# How an antibody Fv meets SUMO3

The starting design is an antibody Fv modelled against a strand and the neighbouring helix of small ubiquitin-related modifier 3 (SUMO3). Every structure and binding outcome here comes from computation, not experiment.

Target sequence: MSEEKPKEGVKTENDHINLKVAGQDGSVVQFKIKRHTPLSKLMKAYCERQGLSMRQIRFRFDGQPINETDTPAQLEMEDEDTIDVFQQQTGGVPESSLAGHSF

Starting design: VH: EVQLLESGGGLVQPGGSLRLSCAASGFTVSDYRISWVRQAPGKGLEWVSSIGAGEGNTYYADSVKGRFTISRDNSKNTLYLQMNSLRAEDTAVYYCARLYPNDLDDDDDDAVWGQGTTVTVSS VL: QAVLTQPASLSASPGASASLTCTLRSGFNVGDFGIYWYQQKPGSPPQYLLRYKSDSDKQQGSGVPSRFSGSKDASANAGILLISGLQSEDEADYYCMILYNNRAVFGGGTKLTVL

Structure prediction before any mutation:
């Protein structure tokens, strides 16, 4: 049986997808993640690899903020989808008062 | 099987040039950030350069900036390090590496180092 | 000054534990970084051991025995590689690394001798 159309990100039997995280400088970091894993895991990994604090940036998919407990499945992400990263404007809030808060 | 294989090392005089190659197999090179890391004889590891996934932004250690250029040929699944204006202190084993795993949910997605290629800069 | 500092050498007996430290320079907070650890035996390339950021955010390298583990000492601003049940094959150089500002930053390495 032949494949009739190319399948972008043919759905994997192991429930993993590839997601790209694009910075404003044009950089791209790719992660593999299960569709039901909270995206906070990816966001934390991105910050670690860039040497950034989570307070410095925001993550968006299709222009919408990503919540800590969102999963790729919940946001209907597909293989090779892109998450965009933006600088966070921080004003008036002391850095110590943000420590320990969830994203 | 995931592998990285360096080549192109050799003996070169100061001021000379050399191009290293890093052939990747078992994964698509443009999906990962790949780094060059060097180790001078009897010394520790020193990060030299990286090329990012996707569009391939490049990054360099201060000690090589302006003299070394990292690049990638996706059709050959290969990275390169062009080394110009070589100095004695550039003498080292040069490793090509995927320094950390990419899959956040798979313990078997792993870091990968090549076997290294030796560059000797001497008269 | 170096971003990451490791003691040059450490000795321990077979069966004991070794605690290898990786201290971040003032201005860096160990809590913000995943600490990557690599083992290198003479004549061989480095091999990835593990990454530790927190107990809920860590990763063991493929095939790395569970007697290798990571932790942090926040009061010392340091990452720690613990090797328990030391075996003769654990004699090697150990490097820590962090990712910062699009760079990989290595420590100077610790030579572990098992005697």
């Amino acid at each position: 049986m032949s494949e009739e159309k190319p399948k972008e990100g043919v759905k994997t039997e192991n429930d993993h997808i590839n997601l790209k995280v694009a910075g404003q400088d044009g950089s791209v970091v790719q992660f593999k993640i299960k569709r039901h894993t909270p995206l906070s895991k990816l966001m934390k990994a991105y910050c670690e690899r860039q040497g950034l604090s989570m307070r410095q940036i925001r993550f968006r998919f299709d222009g919408q903020p990503i919540n800590e407990t969102d999963t790729p499945a919940q946001l209907e992400m597909e293989d090779e989808d892109t998450i965009d990263v933006f600088q966070q404007q921080t004003g008036g809030v002391p850095e110590s008062s943000l420590a320990g808060h969830s994203f | 099987e995931v592998q990285l294989l360096e080549s192109g090392g050799g003996l070169v005089q100061p001021g000379g040039s050399l191009r290293l190659s890093c052939a990747a197999s078992g994964f698509t090179v443009s999906d990962y950030r790949i780094s060059w890391v060097r180790q001078a004889p009897g010394k520790g590891l020193e990060w030299v350069s990286s090329i990012g996934a996707g569009e391939g932004n490049t990054y360099y250690a201060d000690s090589v900036k302006g003299r070394f250029t990292i690049s990638r040929d996706n059709s050959k699944n290969t990275l390169y390090l062009q080394m110009n204006s070589l100095r004695a202190e550039d003498t080292a084993v040069y490793y090509c590496a995927r320094l950390y795993p990419n899959d956040l949910d798979d313990d078997d997605d792993d870091a990968v180092w090549g076997q290294g290629t030796t560059v000797t800069v001497s008269s | 000054q170096a971003v990451l500092t490791q003691p040059a050498s450490l000795s321990a007996s077979p069966g004991a534990s070794a605690s290898l430290t990786c201290t971040l320079r003032s201005g860096f907070n160990v809590g913000d970084f995943g600490i990557y650890w690599y083992q290198q035996k003479p004549g061989s390339p480095p091999q990835y051991l593990l990454r530790y950021k927190s107990d809920s955010d860590k990763q063991q390298g493929s095939g790395v025995p569970s007697r290798f583990s990571g932790s942090k000492d926040a009061s010392a601003n340091a990452g720690i590689l613990l090797i328990s049940g030391l075996q003769s094959e654990d004699e090697a150089d150990y490097y820590c690394m962090i990712l910062y500002n699009n760079r990989a930053v290595f420590g100077g390495g610790t030579k572990l001798t098992v005697l």

Numbering runs sequentially along each chain, not by an antibody scheme. Binder residues are marked heavy or light; unmarked residues belong to the target.

In CDR-H3, heavy Asn102 and heavy Leu104 hydrogen-bond to the target's strand backbone at Lys32, and the leucine side chain lies between strand and helix. The light chain holds the helix end, from Glu48 to Gln50.

## The light chain at the helix end

Are light Y36N and light K53R favourable or unfavourable for binding?

Light Tyr36 rests against Glu48 and hydrogen-bonds to it, while light Lys53 only grazes it. The pair looks neutral in the prediction, so the start remains the running best. The asparagine makes no lasting contact, the arginine brushes Lys44 and Glu48, and the pose shifts. The tyrosine's bond appears dispensable in this setting.

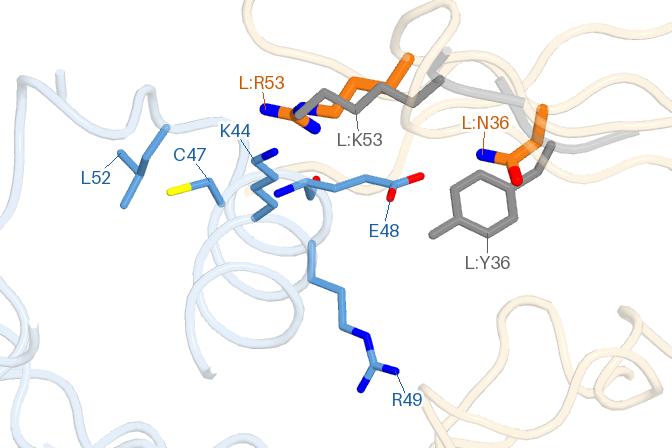
Light K53R and light Y36N near Lys44 and Glu48, with old side chains gray, new ones orange and target residues blue. Only one of the repeated predictions is pictured each time, with dashes for its possible hydrogen bonds; only those that persist from model to model count as bonds in the text.

Which way does affinity move with light D32I and light N101Y?

Light Asp32 has no stable contact, and light Asn101 skims Gln50 and Gly51. Predicted affinity moves upward, and both substitutions enter the running best. In a shifted pose, the isoleucine lies against Gly51 and Leu52, while the tyrosine meets Gln50, Leu52 and Leu98 and bonds to Gln50 backbone to backbone. Covering this nonpolar patch probably helps, though neither substitution can take sole credit.

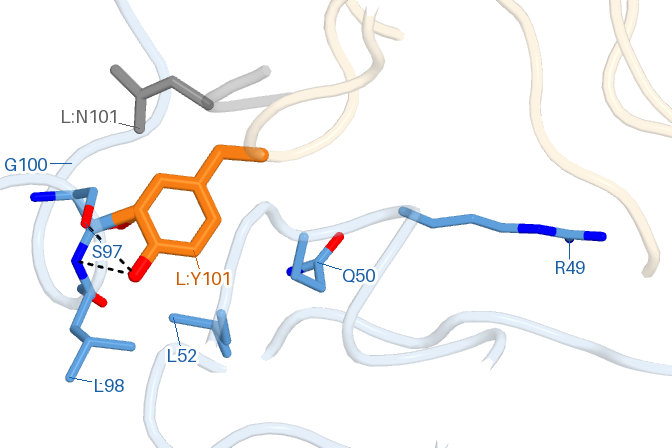
Light N101Y with Gln50, Leu52 and Leu98.

What do light R103T and light V105M do to binding?

Both original residues touch Phe103 at the tip of the target's tail. Predicted binding is essentially unchanged, and the running best stays. Neither replacement keeps a steady contact, which suggests that this hold on the tail contributes little.

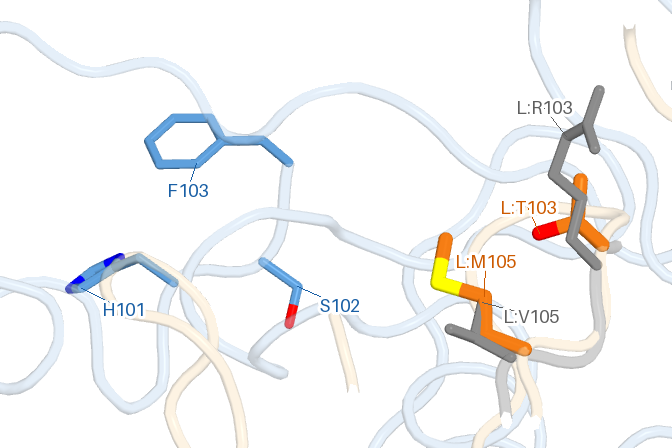
Light R103T and light V105M with His101, Ser102 and Phe103.

## CDR-H3 and the light-chain loops

Is heavy L104P with light Y101R favourable or unfavourable?

Heavy Leu104 nestles among Phe31, Ile33, Lys41 and Leu42, its backbone bonding to Lys32 and Lys41. Light Tyr101 covers Gln50, Leu52 and Leu98. The pair is predicted to be unfavourable and is dropped. No reliable pose emerges. Proline lacks the backbone NH used in strand pairing, making it a plausible cause, although it is not tested alone.

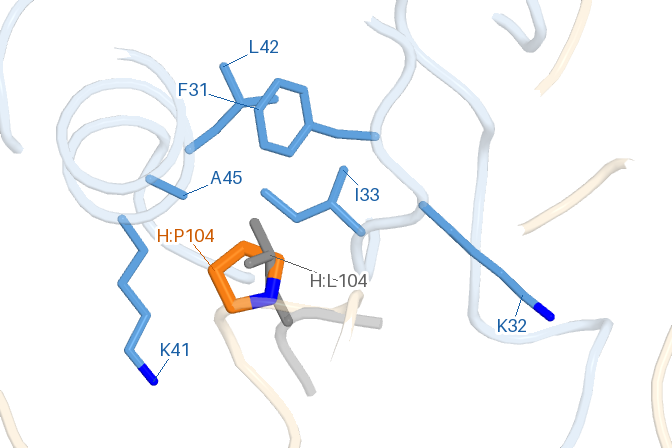
Heavy L104P with Phe31, Lys32, Ile33 and Leu42.

Where does affinity go with heavy D108N?

Heavy Asp108 has no regular partner on the target. Computed affinity stays put, as does the running best. The asparagine finds no partner either, so this charge seems to matter little.

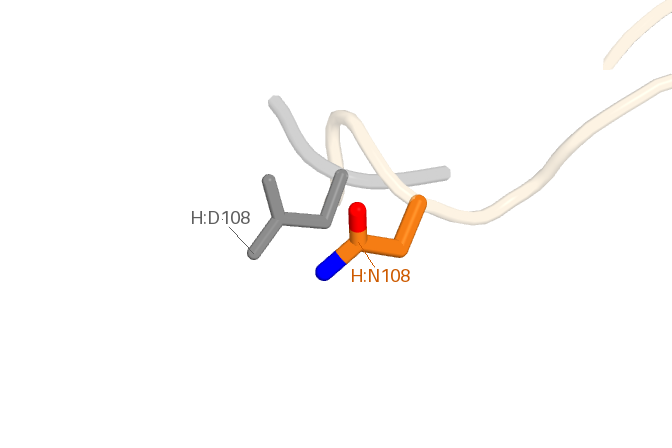
Heavy D108N, with no target residue close enough to draw.

How do light G34S and light Y101R affect binding?

Light Gly34 just reaches Glu48, and light Tyr101 lies over Gln50 and the two leucines. Modelled binding remains about the same, and neither substitution is kept. The pose shifts, the serine hydrogen-bonds to Glu48, and the arginine makes backbone bonds to Arg49 and Gln50 without the ring's packing. New polar contacts, including a salt bridge from light Asp57 to Lys44, may offset that loss.

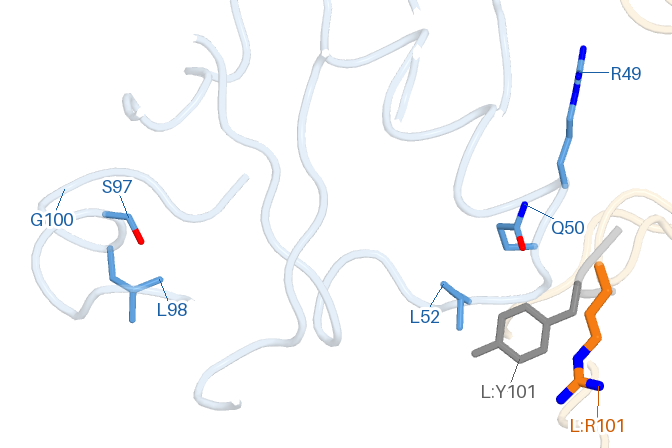
Light Y101R with Arg49, Gln50, Leu52 and Leu98.

Do light Y100H and light Y101R favour or disfavour binding?

Light Tyr100 leans on Gly51 and Phe103, beside light Tyr101 on Gln50, Leu52 and Leu98. The prediction is unfavourable, and the running best holds. The variant cannot be placed with confidence. Since the same arginine is tolerated in the previous trial, the cost may come from the histidine or from losing both tyrosines together.

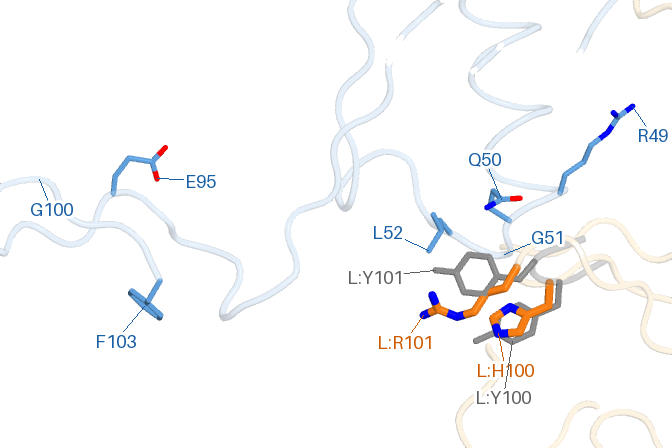
Light Y100H and light Y101R with Gln50, Gly51, Leu52 and Phe103.

In which direction do light Y100S and light Y101T take affinity?

These replace the same tyrosines, which span the Gln50 to Leu52 stretch and part of the tail. Predicted affinity moves downward, so the pair is set aside. The serine touches Leu98, and the threonine hardly reaches Gln50 and Leu98, losing the backbone bond. Small polar residues probably cover this surface poorly, despite new contacts between CDR-L1 and the tail.

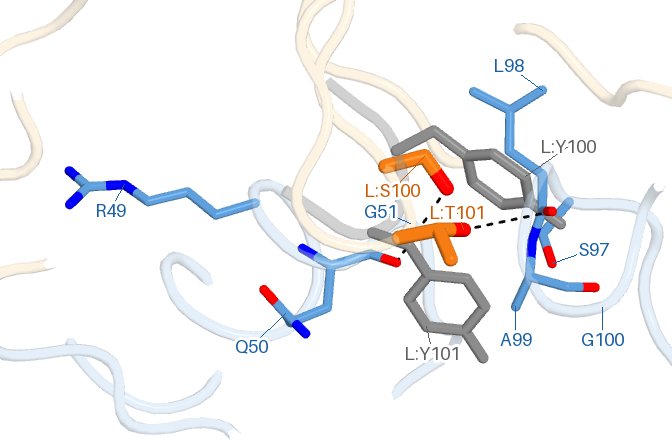
Light Y100S and light Y101T with Gln50, Gly51 and Leu98.

What does heavy L104V do to binding?

Heavy Leu104 occupies the pocket formed by Phe31, Ile33, Lys41 and Leu42. The substitution enhances predicted binding and joins the running best. Valine touches the same four residues, though the backbone bonds to Lys32 and Lys41 drop out of this model. Elsewhere, heavy Glu55 gains packing against Lys20, heavy Tyr59 bonds to the Val28 backbone, and heavy Asp103 meets Ala45. The gain belongs to this lone substitution, perhaps because a compact, beta-branched residue suits an extended backbone and seats the loop better.

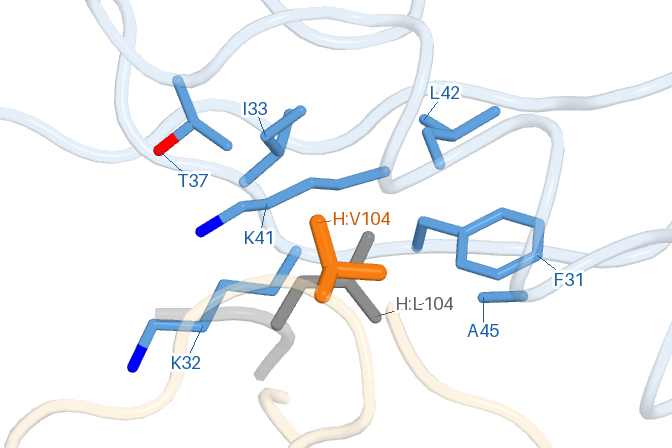
Heavy L104V with Phe31, Ile33, Lys41 and Leu42.

Are heavy D105W and light G34N favourable or unfavourable together?

Heavy Asp105 sits against Ile33 and Lys34, hydrogen-bonding to the Lys34 backbone and to Thr37. Light Gly34 grazes Glu48. The pair is predicted to be strongly unfavourable and is discarded. There is no trustworthy pose to inspect. Tryptophan is bulky and cannot accept hydrogen bonds as aspartate does, a likely problem, but the asparagine could also crowd the helix.

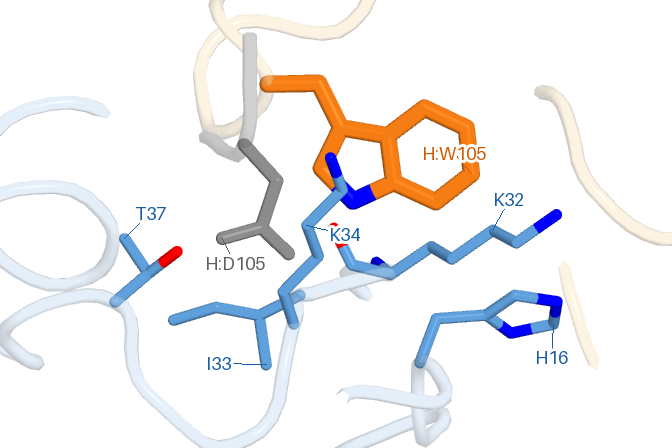
Heavy D105W with Ile33, Lys34 and Thr37.

Which way does affinity go with light Y36G and light N102Y?

Light Tyr36 holds Glu48, while light Asn102 bonds to Gln50 and the Arg49 backbone. Computed affinity falls steeply, and the running best is retained. Again the model gives no dependable pose. Losing light Tyr36 is tolerated in the first trial, which casts suspicion on the large ring at light position 102. However, glycine removes more than asparagine does and may loosen the light chain.

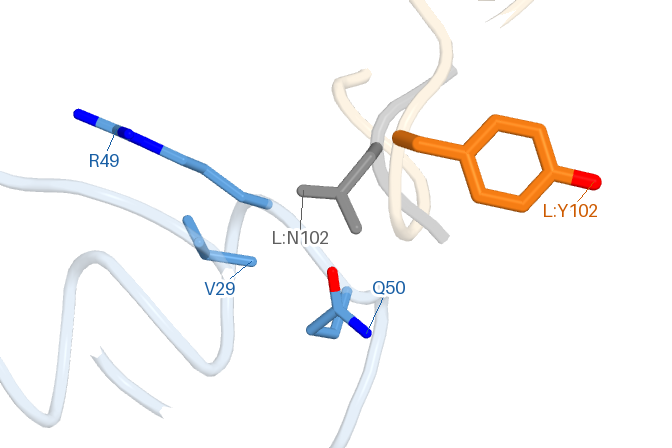
Light N102Y with Val29, Arg49 and Gln50, the variant laid onto the earlier design's pose.

## CDR-H1, CDR-H2 and the light-chain rim

What happens to binding with heavy N57D and light Y100H?

Heavy Asn57 bonds to the Val28 backbone, and light Tyr100 now only skims Arg49, Gln50 and Gly51. Predicted binding is left about the same, and the pair is not carried forward. The aspartate loses the bond, while the histidine skims the same three residues. Histidine thus seems acceptable here, at least with light Tyr101 still beside it.

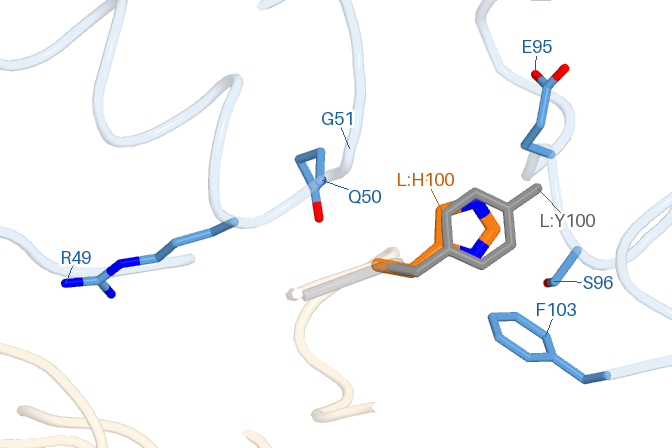
Light Y100H with Arg49, Gln50 and Gly51, the old binder laid onto the new pose.

Is heavy R33D with heavy E55D favourable or unfavourable?

Heavy Arg33 has no stable target contact. Heavy Glu55 forms a salt bridge with Lys20 and bonds through its backbone to Gln30, with the like-charged Glu80 nearby. The prediction is strongly favourable, and this variant becomes the running best.

Heavy Asp33 forms a salt bridge with Arg49, and heavy Asp55 keeps the Lys20 bridge without the close approach to Glu80. As the pose shifts, heavy Tyr100 and heavy Pro101 engage Arg49, and heavy Asn102 bonds to the Gln30 backbone. Better charge matching is the likely reason, though the two contributions cannot be separated.

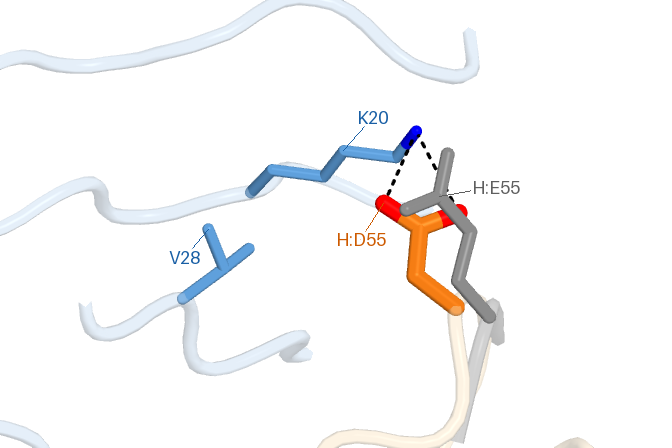
Heavy E55D with Lys20 and Val28, the old binder laid onto the new pose.

Where do light I32L and light Y101R move affinity?

Light Ile32 touches Leu52, while light Tyr101 rests on Ala99 and makes backbone bonds to Arg49 and Gln50. Predicted affinity stays roughly level, and the running best stands. The leucine contacts Ser53 instead, and the arginine loses Ala99 but keeps both backbone bonds. Those bonds need no particular side chain, which may explain the tolerance.

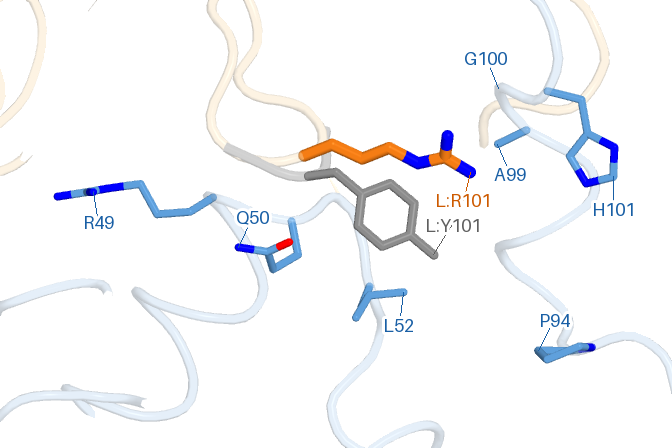
Light Y101R with Arg49, Gln50 and Ala99.

## The interface as a whole

The overall best carries heavy R33D, E55D and L104V with light D32I and N101Y. It is predicted to bind far better than the start, with a confidently modelled interface.

Final design: VH: EVQLLESGGGLVQPGGSLRLSCAASGFTVSDYDISWVRQAPGKGLEWVSSIGAGDGNTYYADSVKGRFTISRDNSKNTLYLQMNSLRAEDTAVYYCARLYPNDVDDDDDDAVWGQGTTVTVSS VL: QAVLTQPASLSASPGASASLTCTLRSGFNVGIFGIYWYQQKPGSPPQYLLRYKSDSDKQQGSGVPSRFSGSKDASANAGILLISGLQSEDEADYYCMILYYNRAVFGGGTKLTVL

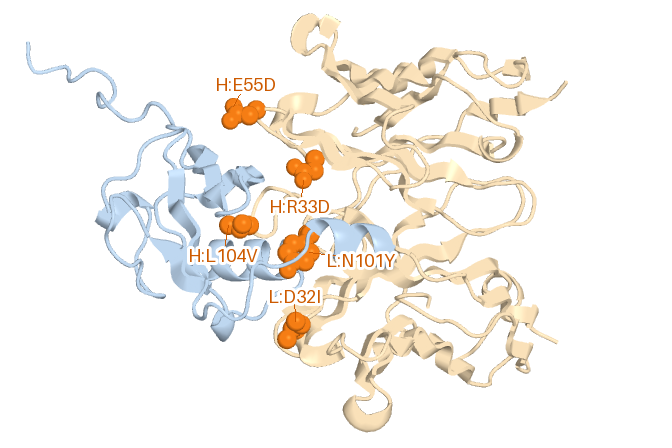
The whole final complex, with the target pale blue, the binder pale orange and side chains that differ from the start as orange spheres.

What does this target want from a binder?

The predictions favour a CDR-H3 that pairs with the target's backbone at Lys32, places a compact hydrophobic residue at heavy 104, and keeps a small hydrogen-bond acceptor at heavy 105 for Lys34 and Thr37. They also favour short acidic side chains at heavy 33 and 55, taken together, facing Arg49 and Lys20.

At the helix end, they favour an aliphatic residue at light 32, backbone bonds from light 101, and asparagine at light 102. Tyrosine suits light 101, though arginine can be tolerated. Heavy 108 and the tail contacts of light 103 and 105 appear forgiving.

The predictions argue against replacing both light Tyr100 and light Tyr101. On the evidence of paired substitutions only, they also discourage proline at heavy 104, bulky rings at heavy 105 or light 102, and possibly asparagine at light 34 or glycine at light 36.